The target is a phage protein from bacteria, possibly a single domain of it: MLDPRECILYSGGAAGTETCFGATAEAYGLQEVNYSFEGHQVERMRGVRVLTSEELALKDVSLTYVSRLMNRQYTRAPLFRKVLQSICWQVSSGHEVFVVGEVMEDGTVKGGTGWGAEFAKICNKPLFVFDQVKNGWFRWEQDAWLPEAAPRITHRHFTATGTRFIEDSGKAAIEALFARSFSR

The starting nanobody, numbered sequentially rather than by an antibody scheme: QVQLVESGGGLVQAGGSLRLSCTASGYTFRIVETAWYRQAPGKERELVAAISSSGITMYADSVKGRFTISRDNTKNTVSLQMDSLKPEDTAVYYCNALSLEDDDLDYEEFWGQGTQVTVSS

Backbone model:
């Protein structure tokens, strides 16, 4: 059983999933790192680390590769690129990745959240998605999403990201995840 | 869905100024970034300046201090004030808008048809 005081949640402080994870982590006494950049509006300020443009740009090669795998265009919009780059920083920092979103028929996660999930696959990190439409957890293994009844946080450093449109089922899944992982 | 119309291009002597405007119409509530790009003959399209819906700006190094991007939310207009123009600034200037679909970082880009800027020696 991990000591929550020795754990770090890496996220981005965005509305929805990331704020829910952050608030839950704070209630259990975990540390947070929330990657951001100058001028970016985030909901959650605890543990904010402001990335420089040079640091953000280190993820361009990774995002170009991810875009080809997802068959999604890596936008040329430079300010929005910073949002995607910061998501890759979140995933790079954690040893496990938890996501709330929706798994698509092609195996990617819906929306911009899919960039982080796909990057986690490339990094060969343990990856779990709570699918709010299917109302259940899935684990990425051997190029497939397998049902997962009750995932646990097993690494001191872990990443959480996901949809801005978190539902009550997603919030409950996050709360249950922490309750299973950290005895209170 | 979103249509972009550029205006303000033309011929100007080196050292002069022009102001480009990009007006968006259609479903504009979800536009989160608007940018100006330019393309000279035989070259790739390159970023000039960008502005977010919250007013954050970015500039290419080649135009910093000479160009200013701004937005007027009430008119759905983004402007590029171009001062101290050089012959190297000669290009077709394109407006680009990034629109979020379904508010979950799933996006679509829209382009204007371009406006010519010519800077003579």
């Amino acid at each position: 059983m991990l000591d929550p005081r020795e754990c770090i949640l890496y996220s981005g402080g965005a509305a929805g999933t990331e704020t829910c994870f952050g608030a839950t982590a704070e209630a259990y006494g975990l540390q947070e790192v929330n990657y951001s950049f100058e001028g970016h509006q985030v909901e959650r300020m605890r543990g904010v680390r402001v990335l420089t443009s040079e640091e953000l740009a280190l993820k361009d090669v990774s995002l170009t590769y991810v875009s080809r795998l997802m068959n999604r265009q890596y936008t040329r919009a430079p300010l929005f690129r910073k949002v995607l780059q910061s998501i890759c920083w979140q995933v790079s920092s954690g040893h496990e990745v938890f996501v709330v979103g929706e798994v698509m028929e092609d195996g990617t996660v819906k929306g911009g959240t899919g960039w982080g999930a796909e990057f986690a696959k490339i990094c060969n990190k343990p990856l779990f998605v709570f699918d709010q439409v299917k109302n259940g957890w899935f684990r990425w293994e051997q190029d497939a999403w397998l049902p997962e009844a009750a995932p646990r946080i097993t690494h001191r450093h872990f990443t959480a990201t996901g949809t801005r449109f978190i539902e009550d089922s997603g919030k409950a899944a996050i709360e249950a995840l922490f309750a299973r992982s950290f005895s209170r | 869905q979103v249509q972009l119309v550029e205006s303000g291009g033309g011929l100007v002597q080196a050292g002069g100024s022009l102001r480009l405007s990009c007006t968006a119409s259609g479903y504009t509530f979800r536009i989160v970034e608007t940018a100006w790009y330019r393309q000279a003959p035989g070259k790739e399209r390159e970023l000039v300046a960008a502005i977010s819906s919250s007013g954050i700006t970015m500039y290419a190094d080649s135009v910093k201090g000479r160009f200013t991007i701004s937005r007027d939310n009430t008119k759905n207009t983004v402007s590029l004030q171009m001062d101290s123009l050089k012959p190297e600034d000669t290009a077709v200037y394109y407006c680009n808008a990034l629109s979020l679909e379904d508010d979950d970082l799933d996006y679509e880009e829209f382009w204007g048809q371009g406006t010519q800027v010519t800077v003579s020696s």

All the structures and binding outcomes here are computational estimates, and none has been measured.

We begin with E33Q in the binder's CDR1, which seems, by prediction, to hurt binding. E33 lies against the target's A77, P78 and L79 and hydrogen bonds to the backbone of L79 and F80. Those residues sit at the start of a helix, where exposed backbone amides welcome a negative charge. Glutamine keeps the shape but drops that charge, which may be why the variant has no reliable pose.

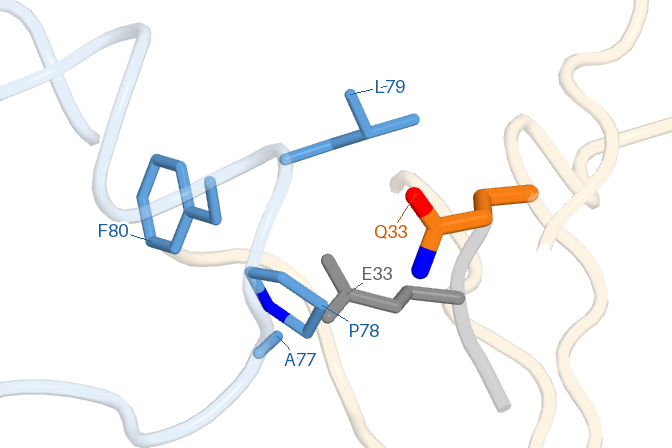
E33Q beside target A77, P78, L79 and F80, with the old side chain gray, the new one orange and target residues blue. Throughout, dashed lines are the polar contacts of just the one model drawn; the text goes by what most predictions agree on, which may be fewer bonds.

In the V32A/D102E variant, predicted recognition of the target is poorer than in the running best, still our starting design. V32, in CDR1, has no steady contact, and D102, in CDR3, only grazes the target's K110 and F165. The variant cannot be placed with confidence, and we cannot tell which edit is responsible.

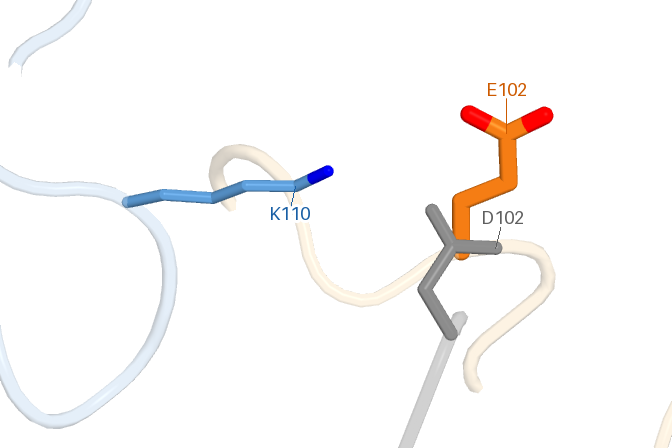
D102E near target K110.

The sequence containing E33G is expected to bind more loosely. Glycine removes the side chain that reached the target's L79 and F80 backbone, and presumably the packing goes with it. No dependable pose emerges.

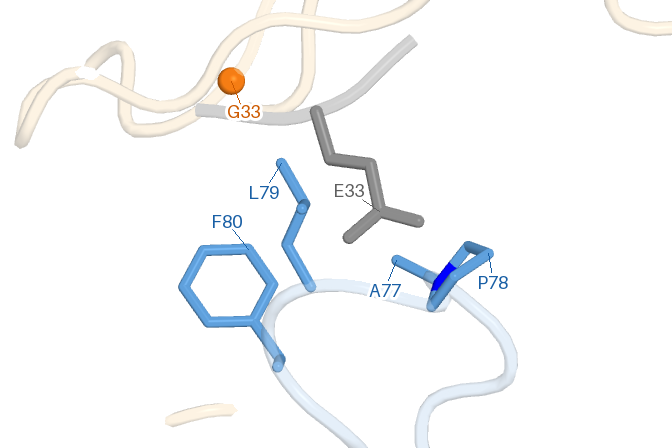
E33G with target A77 through F80.

As for E33W, modelled binding suffers, and the pose is again uncertain. Tryptophan offers plenty of surface, but it cannot accept hydrogen bonds as a carboxylate does, so bulk appears to be no substitute.

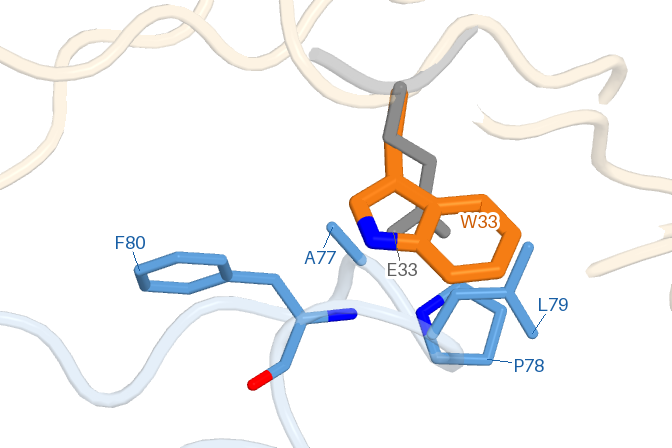
E33W laid onto the earlier pose, with target A77 through F80.

Over in CDR3, Y107R seems to hurt predicted binding. The tyrosine hydrogen bonds to the backbone of the target's Q73 and T75 and rests against T75 and F80. Arginine trades that ring for a flexible, charged chain that probably fits less well, though we have no trustworthy pose to inspect.

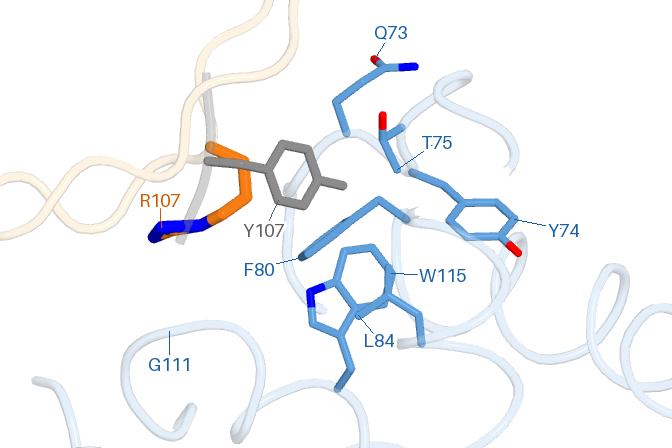
Y107R laid onto the earlier pose, with target Q73, T75, F80 and W115.

With L98D, also in CDR3, computed recognition is poorer than in the running best. L98 sits against the target's A77 and F80, both nonpolar. Burying a charge there is likely costly, and the variant finds no convincing placement.

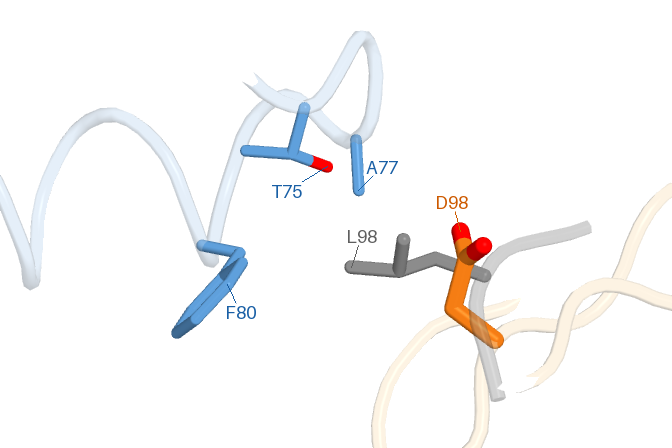
L98D with target T75, A77 and F80.

The sequence carrying E33Y is predicted to bind more loosely, and its pose is unresolved. Glutamine, glycine, tryptophan and tyrosine have now all fallen short here. None has a negative charge, which suggests that the target's helix end favors the carboxylate itself.

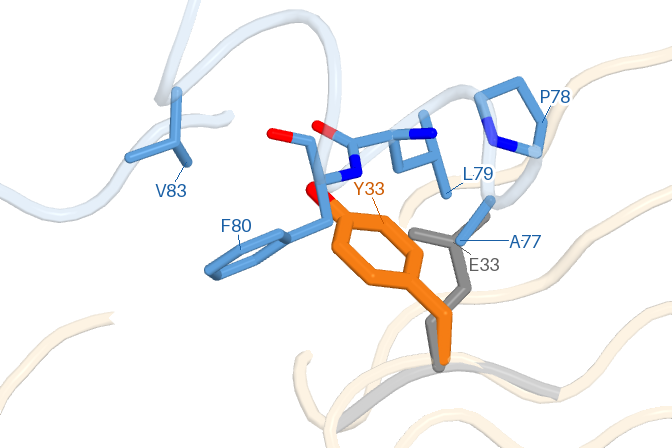
E33Y laid onto the earlier pose, with target A77 through F80 and V83.

Turning to D103T in CDR3, predicted binding suffers. D103 has no lasting contact with the target and the variant has no firm pose, so the contacts do not explain this one.

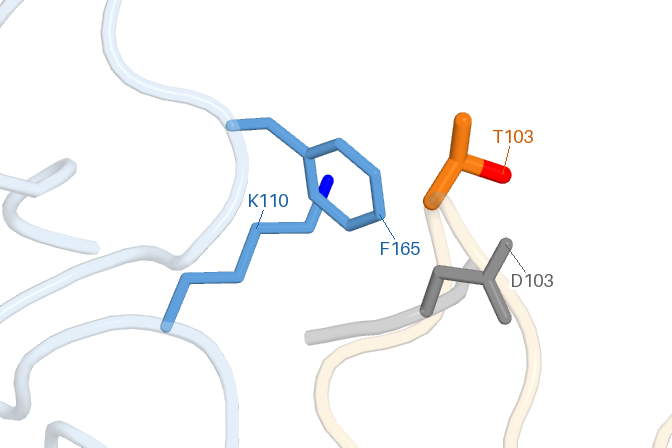
D103T laid onto the earlier pose, near target K110 and F165.

S54N, in CDR2, appears in the model to hurt binding. The serine just brushes the target's Q41, and the asparagine variant cannot be positioned reliably. So light a contact gives us no clear reason.

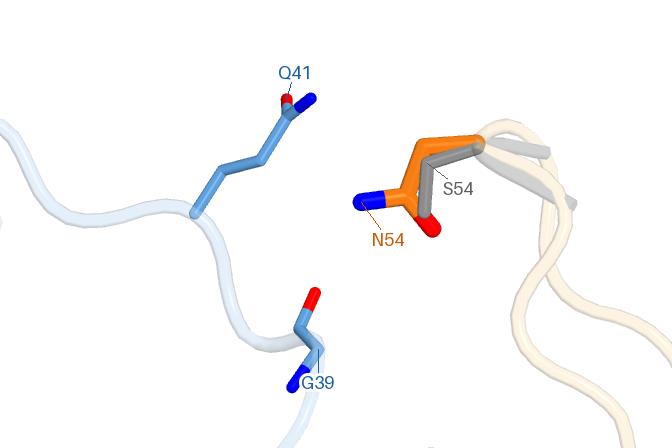
S54N laid onto the earlier pose, near target G39 and Q41.

In the I56D variant, also in CDR2, predicted recognition is greatly improved over the running best. The isoleucine simply leaned on the target's G39. The aspartate hydrogen bonds to H40 and to the backbone of Q41, and packs against H40 and L79.

Other contacts appear too: the binder's T57 makes a backbone-to-backbone hydrogen bond with target G39, and framework K64 forms a salt bridge with target E38. A short polar side chain seems to let this part of the nanobody settle against a polar loop. We carry I56D forward.

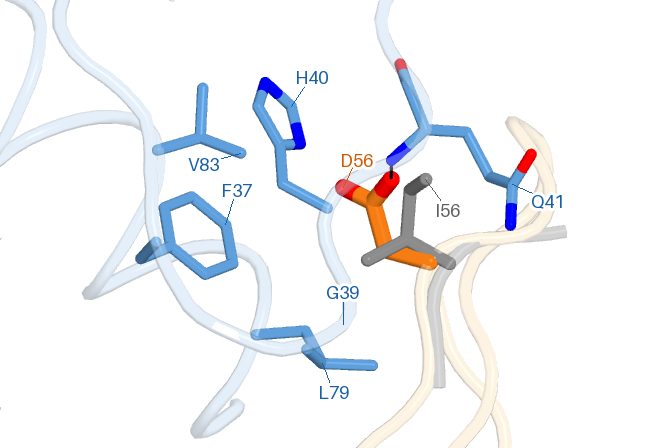
I56D with target G39, H40, Q41 and L79, the old binder laid onto the new pose.

On this new background, the sequence containing Y107R is expected to bind far more loosely. Here the tyrosine packs against the target's Q73 and T75, while arginine touches T75 and hydrogen bonds to the Q73 backbone. That bond evidently does not make up for the ring, or perhaps for a positive charge placed near the target's R72 and R76. We keep the tyrosine.

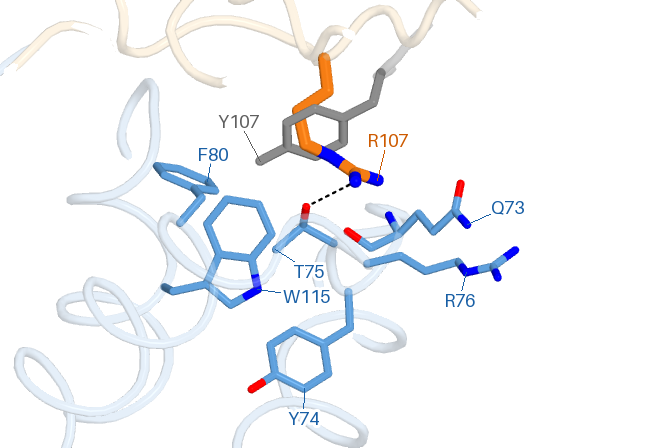
Y107R with target Q73, T75, R76, F80 and W115.

With V32I/M58L, modelled binding improves. In CDR1, isoleucine reaches the target's F80, where valine had no steady contact. In CDR2, leucine covers the same target residues as methionine: P78, L79 and K82. Extra nonpolar packing and a less flexible side chain could each help, but this round cannot separate them. Both edits join the running best.

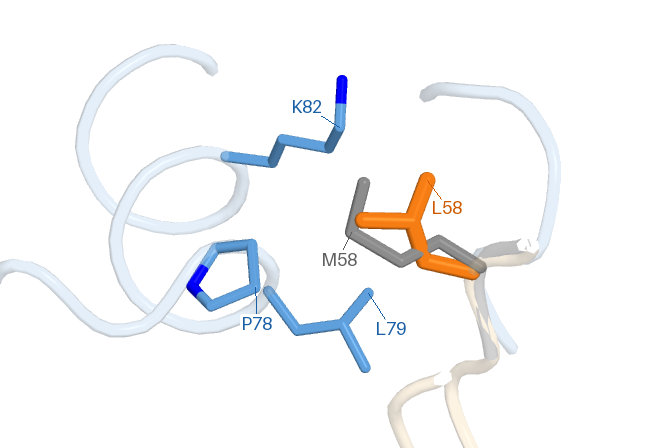
M58L against target P78, L79 and K82.

L105N, in CDR3, seems not to matter for predicted binding. The leucine only skims the target's N71, R72, D106 and T108. Asparagine packs against R72 and hydrogen bonds to the backbone of G111, but perhaps only replaces bonds it would make with water. The edit is not kept.

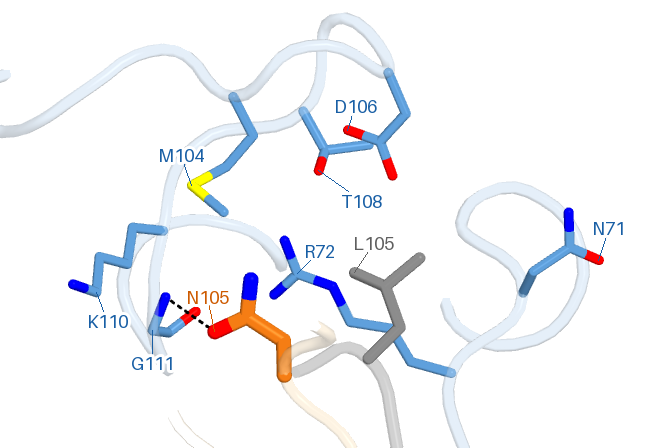
L105N with target N71, R72, D106, T108 and G111.

In the L105G variant, computed recognition is about equal to that of the running best. Glycine hardly meets the target's R72. The binder's D104 gains a hydrogen bond to R72 involving backbone, while its Y107 loses contact with target W115. Position 105 looks tolerant, and leucine stays.

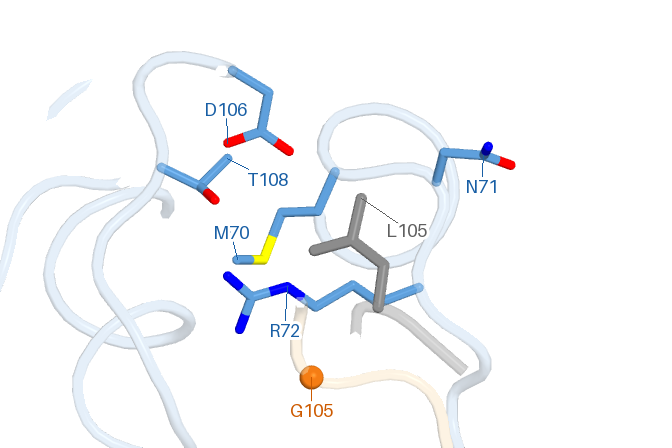
L105G near target N71, R72, D106 and T108.

The sequence containing L58E/E109Y is predicted to bind far more loosely, with no credible pose. L58 was covering the target's P78, L79 and K82, and E109, in CDR3, was lightly touching R76. One edit puts a charge on a largely nonpolar patch, and the other removes a charge beside an arginine. Either or both could be responsible.

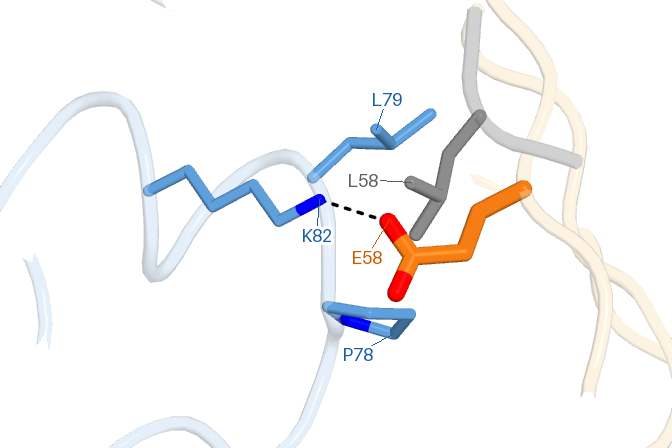
L58E with target P78, L79 and K82.

When it comes to D102S, predicted binding is essentially unaffected. The aspartate has no steady contact in the running best, and serine merely grazes the target's K110. That suggests a peripheral position, and we leave it as it was.

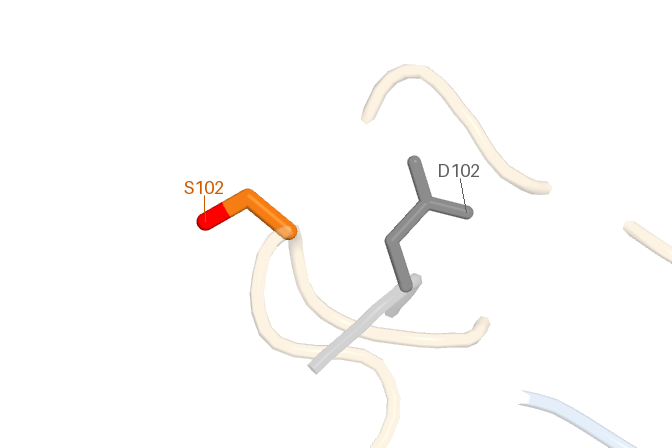
D102S, the old binder laid onto the new pose, with no target residue close enough to draw.

L98F seems, by prediction, to help binding. Leucine touched the target's A77 and F80, whereas phenylalanine lies against R76 and A77. The binder's E33 also gains packing on target P78, while its Y107 loses packing on W115. An aromatic face can lie favorably along an arginine, and unlike the aspartate we tried earlier, it keeps this spot nonpolar. We keep the edit.

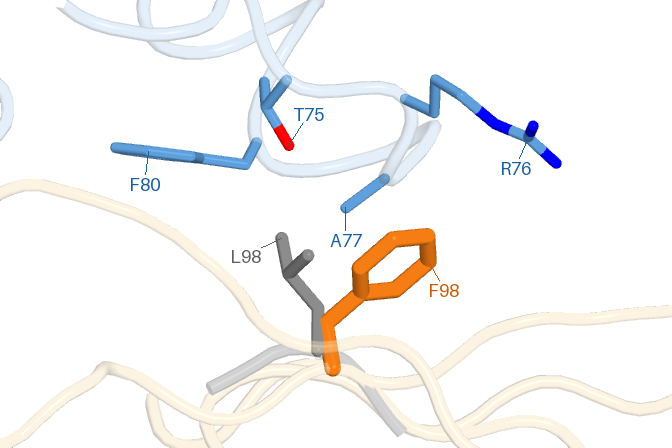
L98F with target T75, R76, A77 and F80.

That brings us to the best design overall, V32I/I56D/M58L/L98F. It is predicted to bind far better than the start, and its interface is modelled with confidence.

Its sequence is: QVQLVESGGGLVQAGGSLRLSCTASGYTFRIIETAWYRQAPGKERELVAAISSSGDTLYADSVKGRFTISRDNTKNTVSLQMDSLKPEDTAVYYCNAFSLEDDDLDYEEFWGQGTQVTVSS

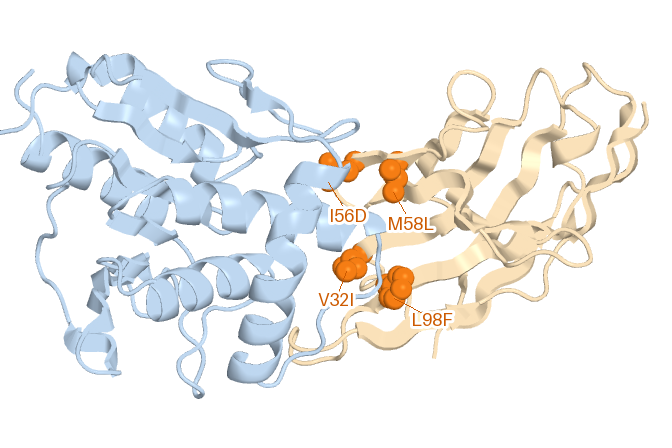
The final complex, with the target pale blue, the binder pale orange and side chains that differ from the start as orange spheres.

So what does this target want from a binder? The predictions favor glutamate at binder position 33, bonding to the backbone of target L79 and F80 at the start of the helix. Around it they favor nonpolar cover, with the binder's I32 on F80, L47 on P78, and A50 and L58 on L79, though the edits at 32 and 58 were only tested together. Aromatic rings suit binder positions 98 and 107, facing the target's R76 and A77, and T75 and F80, respectively.

The largest predicted gain comes from aspartate at binder position 56, against the target's loop from E38 to Q41, accompanied by contacts from the binder's T57 and K64. The final model also pairs binder D104 with target K110 and binder E109 with target R76, although neither residue was edited alone.

The predictions argue against replacing the binder's E33 with a neutral residue, putting aspartate at 98 or arginine at 107, or combining L58E with E109Y. Binder positions 102 and 105 tolerate the single edits tried, but a light contact does not guarantee freedom, since S54N and D103T both lower predicted binding on the starting design.